# Fitting a helical minibinder to a Komagataeibacter regulator

A tryptophan, the middle one of three in a row, stands at the centre of the binding site on this target, a transcriptional regulator from Komagataeibacter. A 92-residue minibinder is modelled against it. All structures and judgments of binding here are computed predictions, untested by experiment.

Target sequence: MKTHVLQKAVNFFGSQSGLAKAVGKKQGHVWWWLNKSTRVPVEIALRIEKATRGEISREELRPDLFDGVTVVRPTGQFVQGESGQ

Starting binder: PYEELDSAMKRAADVIDNPKGYKEILDEFEKILEEYEDEELLKYGRRKIRIVRRIAREKLKENPDKKKIRRLKRRLDRVMDKYLDAVDALNN

In silico complex, binder last:
Amino acid sequence: MKTHVLQKAVNFFGSQSGLAKAVGKKQGHVWWWLNKSTRVPVEIALRIEKATRGEISREELRPDLFDGVTVVRPTGQFVQGESGQ
Amino acid sequence: PYEELDSAMKRAADVIDNPKGYKEILDEFEKILEEYEDEELLKYGRRKIRIVRRIAREKLKENPDKKKIRRLKRRLDRVMDKYLDAVDALNN
């Protein structure tokens, strides 16, 4: 939940607007999360993980929810190179 | 068209980290919100202002309660989501 993790996501998508588009929000939300927020919403963390194919994980974004070693991840991982929307 | 609102919101948000002078900053933000005459924007903008004011008052105490500030910040996150959705609706 640290701001540098979310900045990593911004860098992955190229801009705050790029991240916003990837998660179905607008730049104002991303600005708030980066600059003033205590956390991103859990659903946004899940969307970021999916959109980055796991490069930025829900555990990194929401350690308060997933940093307990009891989290069971669904089966399957995204495979690089697959044709997929 | 919304540059003034965005700038005022950011100044109001900065109160969280720099609470001195918060009353004037938050009053200015509320006046700008009122110019838009939008019910959703005013509703969540005023809720944002109330929460930020409580954070500022707590931080200016001699012995601030860090647990209270953390709870207020979590509540503020939820209100800000609604506030920003209201801003986005005005842009459409």
């Amino acid at each position: 939940m640290k701001t540098h993790v979310l900045q990593k996501a911004v860098n992955f998508f190229g801009s705050q607007s790029g991240l916003a588009k990837a998660v179905g929000k607008k730049q104002g939300h991303v600005w708030w999360w980066l600059n003033k927020s205590t956390r991103v919403p859990v659903e946004i963390a899940l969307r970021i993980e999916k959109a980055t194919r796991g490069e930025i994980s829900r555990e990194e974004l929401r350690p308060d929810l997933f940093d307990g070693v009891t989290v069971v991840r669904p089966t399957g991982q995204f495979v690089q190179g697959e044709s997929g929307q | 068209p919304y540059e003034e609102l965005d700038s005022a919101m950011k100044r109001a948000a900065d109160v969280i980290d720099n609470p001195k002078g918060y009353k004037e900053i938050l009053d200015e933000f509320e006046k700008i919100l009122e110019e838009y005459e939008d019910e959703e924007l005013l509703k969540y903008g005023r809720r944002k202002i109330r929460i930020v004011r409580r954070i500022a008052r707590e931080k200016l105490k001699e012995n601030p309660d860090k647990k209270k500030i953390r709870r207020l910040k979590r509540r503020l996150d939820r209100v800000m989501d609604k506030y920003l959705d209201a801003v986005d609706a005005l842009n459409n």

The central tryptophan is target W32, and binder I16 from helix 1 packs against it along with L76, M80 and L84 from helix 4. Helix 1 also rests M9, K10 and A13 on target W31 and pairs D14 and D17 with target K36. On helix 4, D77 hydrogen-bonds to target W32 and S37, D85 engages target K25 and H29, and D88 lies against target K26.

Each step alters the reference, the best design so far, and is compared with it.

## The end of helix 4 and the scaffold behind the interface

Step 1 combines D81G, D85S and D88G, and the variant is predicted to bind far worse. In the reference, binder D81 only grazes the target, but D85 forms a salt bridge with target K25 and a hydrogen bond with H29, while D88 touches K26. The variant cannot be placed reliably. Removing acids beside lysines and putting glycines into helix 4 could both hurt, and their effects cannot be separated.

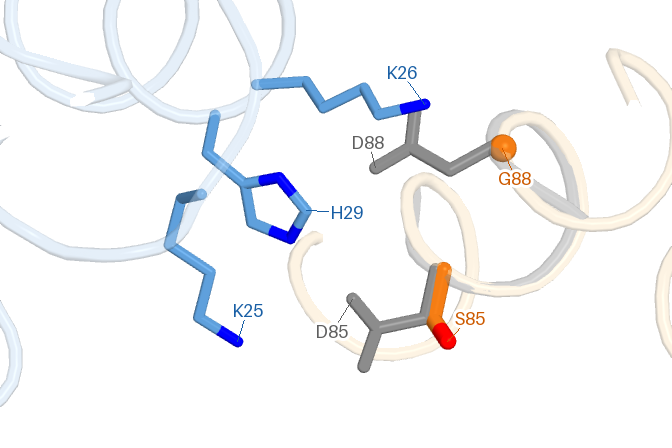
D88G and D85S near target K25, K26 and H29, with the variant laid onto the earlier pose, old side chains in gray, new ones in orange and target residues in blue. These views use one predicted model apiece and draw its polar contacts as dashes; only those that persist from model to model count as bonds in the text.

Step 2, I51V, leaves predicted binding about the same. This helix 3 side chain loses a methyl group and has no lasting contact with the target in either form. The reference is unchanged.

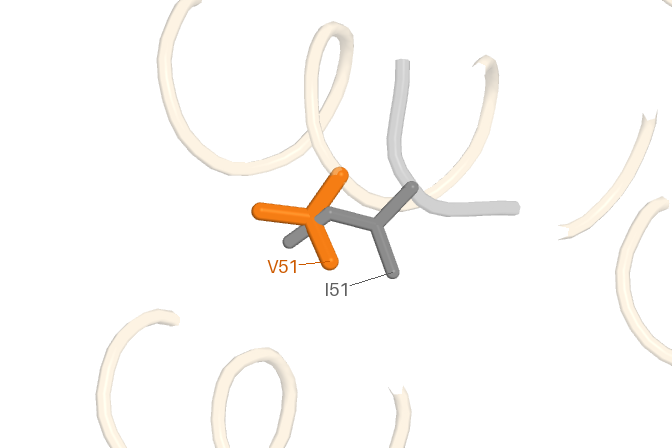
I51V, with no target residue close enough to draw.

Step 3 tries N92L, again with little difference in predicted binding. The binder's terminal asparagine merely brushes target K26, so leucine, which finds no steady partner, seems to give up little. The starting design remains the reference.

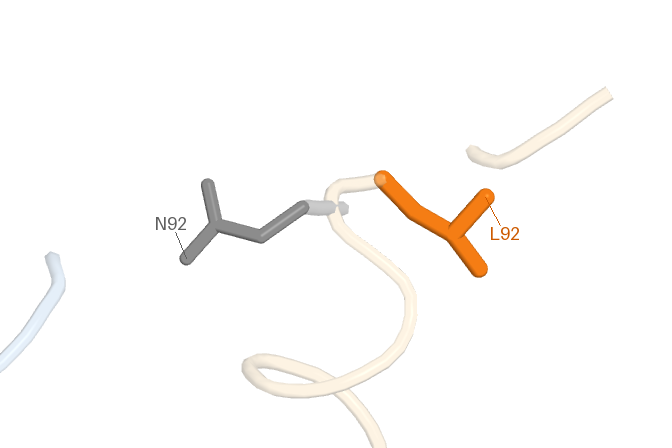
N92L, with the old binder laid onto the new pose and no target residue near enough to show.

Step 4 makes K48A, which is predicted to bind better and becomes the reference. Neither side chain at this helix 3 position holds a contact with the target, and the salt bridge from binder D14 to target K36 even drops out of this model. The contacts do not explain the gain.

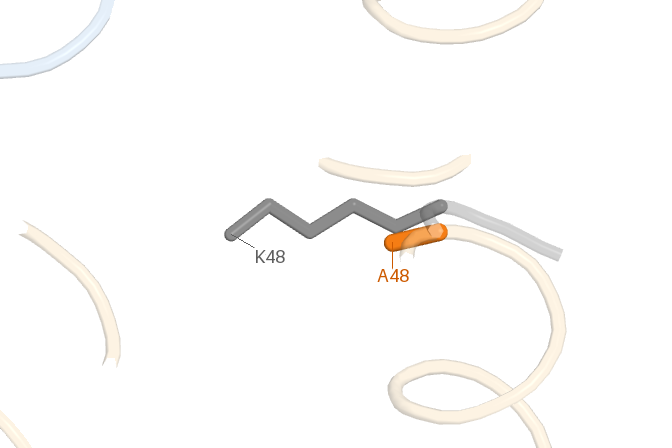
K48A, with no target residue within drawing distance.

## Around target W31, W32 and K36

With L76F, step 5 is predicted to bind far worse. Binder L76 packs against target W32, whereas the phenylalanine variant has no dependable docked position. Both side chains are hydrophobic, so the likely difficulty is shape: a broad, rigid ring may not fit where leucine does.

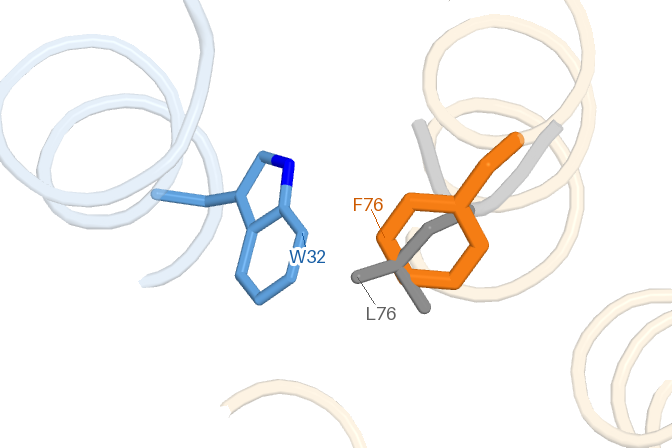
L76F beside target W32.

Step 6, D17L, is predicted to bind worse. The helix 1 aspartate forms a salt bridge with target K36, which leucine scarcely reaches, and binder A13 also loses its packing on target W31. A nonpolar group appears to be a poor exchange for an acid facing this lysine.

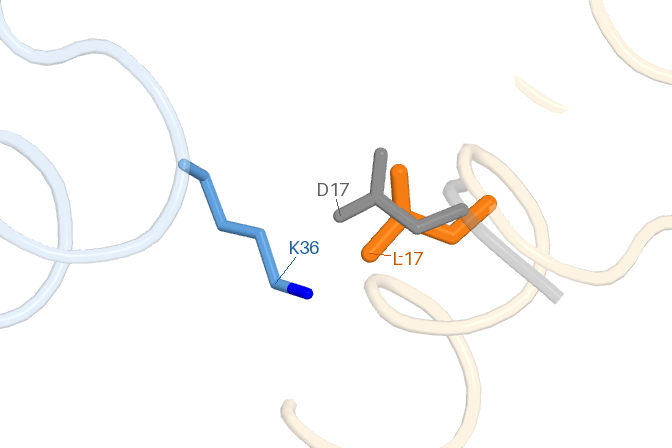
D17L beside target K36.

Step 7 brings together K10W, D77Y and D88A, and predicted binding is far worse. Beforehand, binder K10 lies on target W31, D77 hydrogen-bonds to target W32 and S37, and D88 touches target K26. Afterward, no trustworthy arrangement emerges. Bulky rings may crowd the interface, and lost acids may matter too, but no single substitution can be blamed.

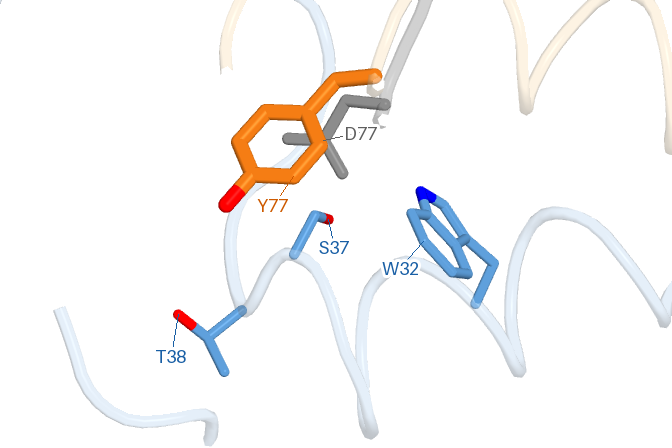
D77Y among target W32, S37 and T38.

In step 8, K10E, M80R and D88E also give a design predicted to bind far worse. The original residues pack on target W31, W32 and K26, respectively, and the variant's placement is too uncertain to read new contacts. Putting charged arginine into the hydrophobic cluster around W32 is a plausible cause, though it is not tested alone. The reference still carries only K48A.

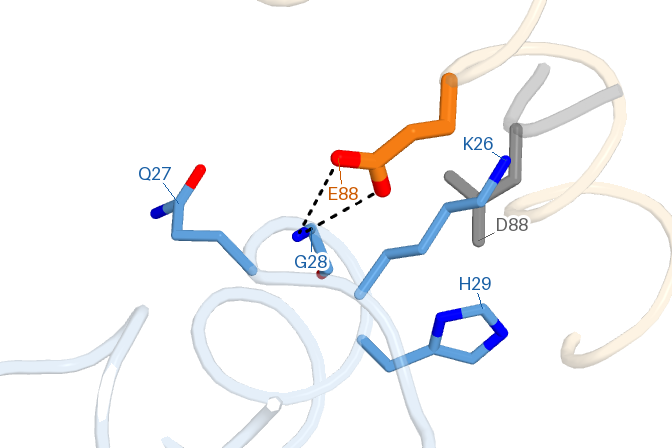
D88E near target K26, Q27, G28 and H29.

## Helix 4 along target K25, H29 and W33

Step 9 joins I51V, D81E and N92L, and the result is predicted to bind better. All three are carried forward. In the K48A reference, binder D81 makes a salt bridge with target K25 and a backbone hydrogen bond with H29. Glutamate, one methylene longer, instead hydrogen-bonds to target W33 and packs against P41, while binder N91 gains a hydrogen bond to target K26. V51 and L92 have no steady target partners and changed little on their own, which points to E81 as the likeliest contributor without proving it.

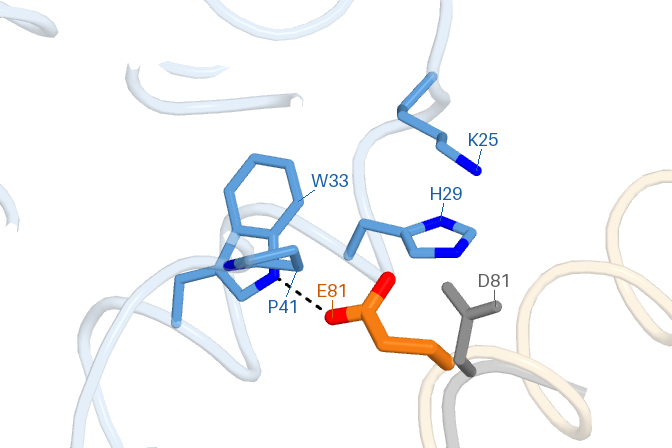
D81E with target K25, H29, W33 and P41.

Step 10 makes L84A, and the design is predicted to bind far worse. Binder L84 spans target G28, H29 and W32, but alanine reaches only H29. Binder D85 and D88 also lose their hydrogen bonds to H29, and new contacts from helix 1 do not compensate. Because glycine has no side chain, G28 probably leaves a hollow that leucine fills and alanine cannot.

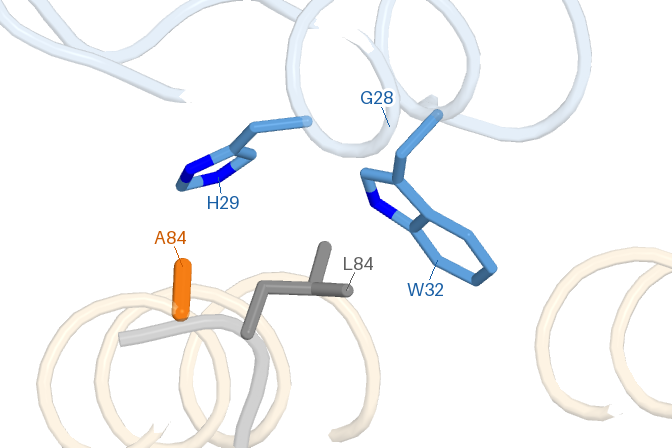
L84A facing target G28, H29 and W32.

Predicted binding is likewise far worse with D85F in step 11. The salt bridge to target K25 and the hydrogen bond to H29 vanish, and phenylalanine settles on nothing in their place. Binder E81 also loses target W33 and P41, suggesting that the polar contacts of D85 help position this stretch of helix 4. The step 9 design remains the reference.

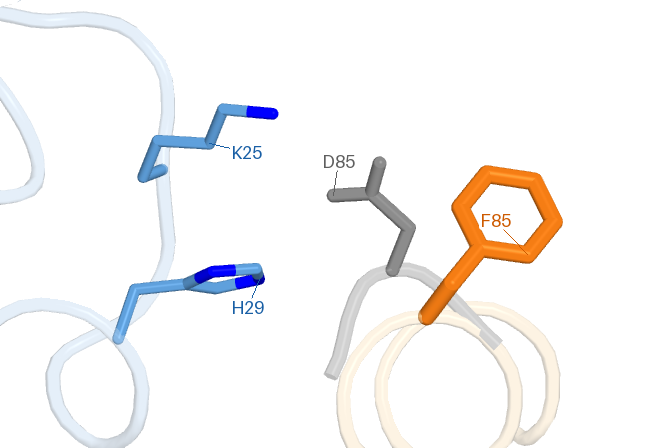
D85F near target K25 and H29.

## The edge from target K36 to R39

Step 12 introduces R74L, which is predicted to bind better and gives the new reference. Binder R74, on helix 4, holds a positive charge close to target R39. Leucine instead packs against target T38 and R39, so it probably both relieves repulsion and covers their nonpolar parts. Binder D77 gains a hydrogen bond to the R39 backbone at the cost of one to T38, and I16 again meets target W32. The gain comes even though binder R70 now approaches R39.

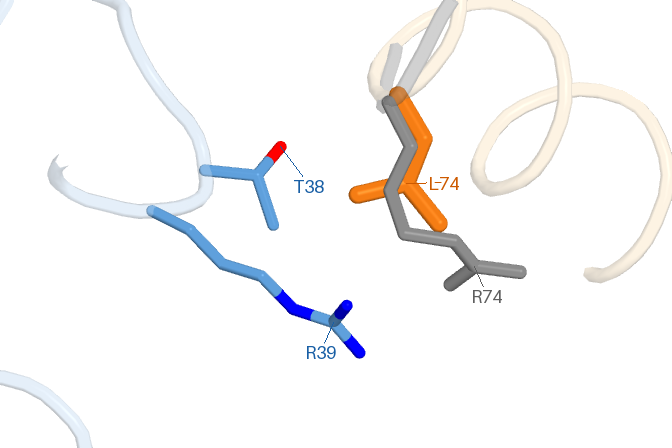
R74L beside target T38 and R39.

Step 13, D14Y, yields a variant predicted to bind worse. The aspartate's salt bridge to target K36, present in the current reference, gives way to a glancing touch from tyrosine. Binder D77 also loses its bond to the target R39 backbone. As at position 17, an acid seems the better partner for K36.

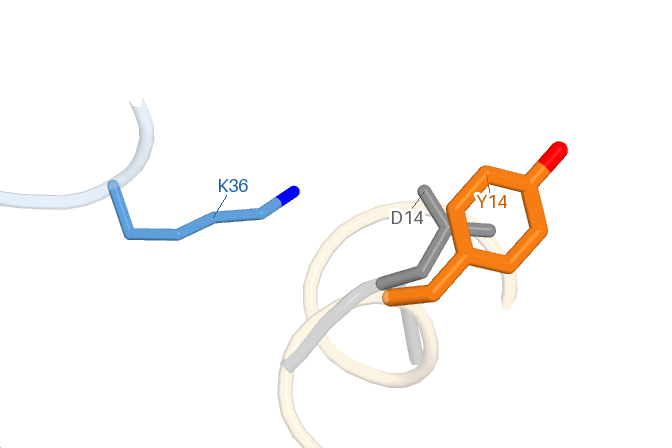
D14Y beside target K36.

Step 14 combines D17Y, D77H and D85N, with far worse predicted binding. Binder Y17 packs on target K36 and N85 hydrogen-bonds to target K25, where each aspartate had a salt bridge. H77 rests on target W32 and S37 without the aspartate's hydrogen bonds to the T38 and R39 backbone. All three still touch the target, suggesting that contact alone cannot replace complementary charge, although their shares of the loss are unknown.

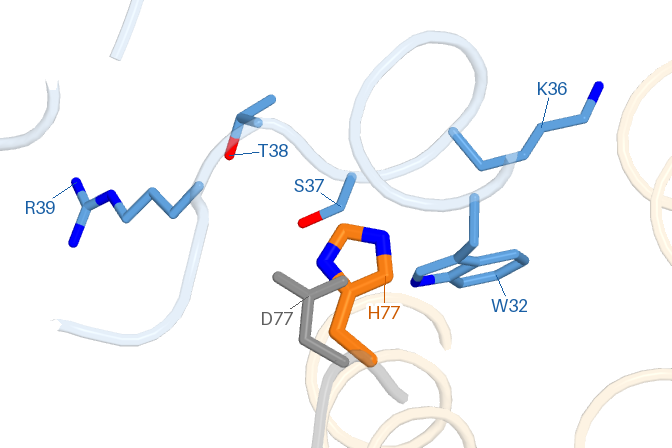
D77H among target W32, K36, S37, T38 and R39.

In step 15, D77K alone is predicted to bind worse. Lysine hydrogen-bonds to the backbone of target S37, but gives up the bonds to T38 and R39 and brings a positive charge near R39. Binder L74 loses its packing as well. A carboxylate can accept hydrogen bonds from backbone amides and complement the arginine, which may explain why no design with lysine, histidine or tyrosine here matches its reference.

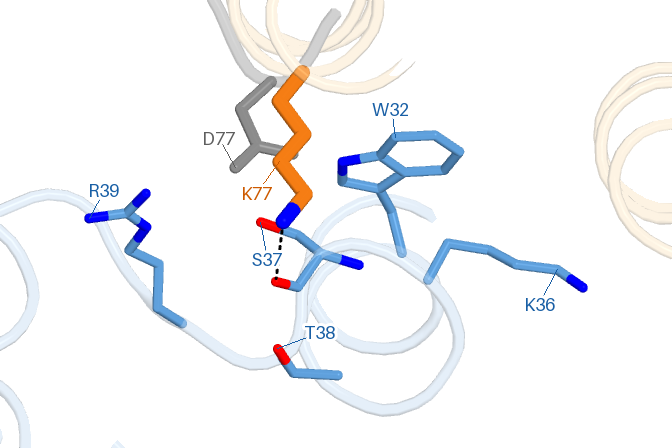
D77K among target W32, K36, S37, T38 and R39.

## The hydrophobic centre

Step 16 makes M80I and is predicted to bind far worse. Isoleucine still touches target W32, as methionine does, but binder I16 loses W32 and L74 loses target T38. Methionine is slender and flexible, whereas isoleucine branches next to the backbone and may shift the surrounding packing. The substitution is not kept.

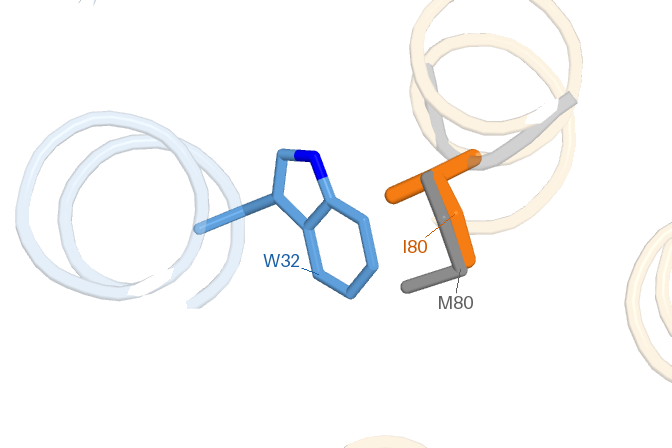
M80I beside target W32.

## The whole interface

The best design is that of step 12, which carries K48A, I51V, R74L, D81E and N92L. It is predicted to bind far better than the start, and its interface is modelled with confidence.

Final binder: PYEELDSAMKRAADVIDNPKGYKEILDEFEKILEEYEDEELLKYGRRAIRVVRRIAREKLKENPDKKKIRRLKLRLDRVMEKYLDAVDALNL

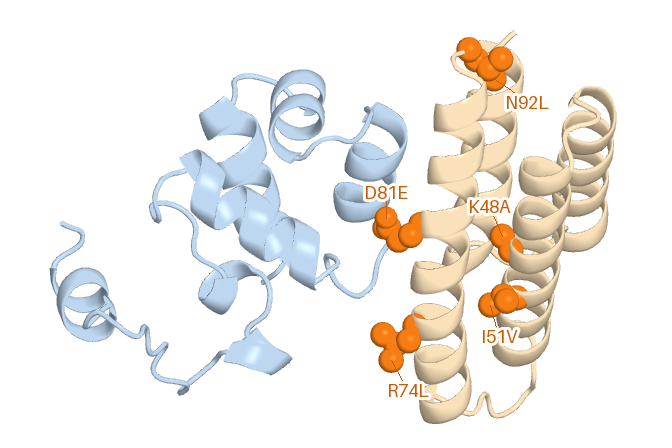
The final complex, with the target in pale blue, the binder in pale orange and side chains that differ from the start as orange spheres.

The predictions favor a closely fitted hydrophobic centre, with binder L76, M80 and L84 joining I16 around target W32. Binder M9, K10 and A13 cover target W31, though none is tested alone. At the edge, leucine suits position 74 better than arginine against target T38 and R39.

Around this centre, the predictions favor acids: binder D14 and D17 for target K36, D77 for the backbone of target T38 and R39, and D85 for target K25 and H29. Binder E81, reaching target W33 and P41, and D88, beside target K26 and H29, fit the pattern, although their evidence comes only from combined substitutions.

The changes to avoid are enlarging, shrinking or rebranching the central side chains, trading the acids for hydrophobic groups, and placing positive charge at binder position 74 or 77, next to target R39.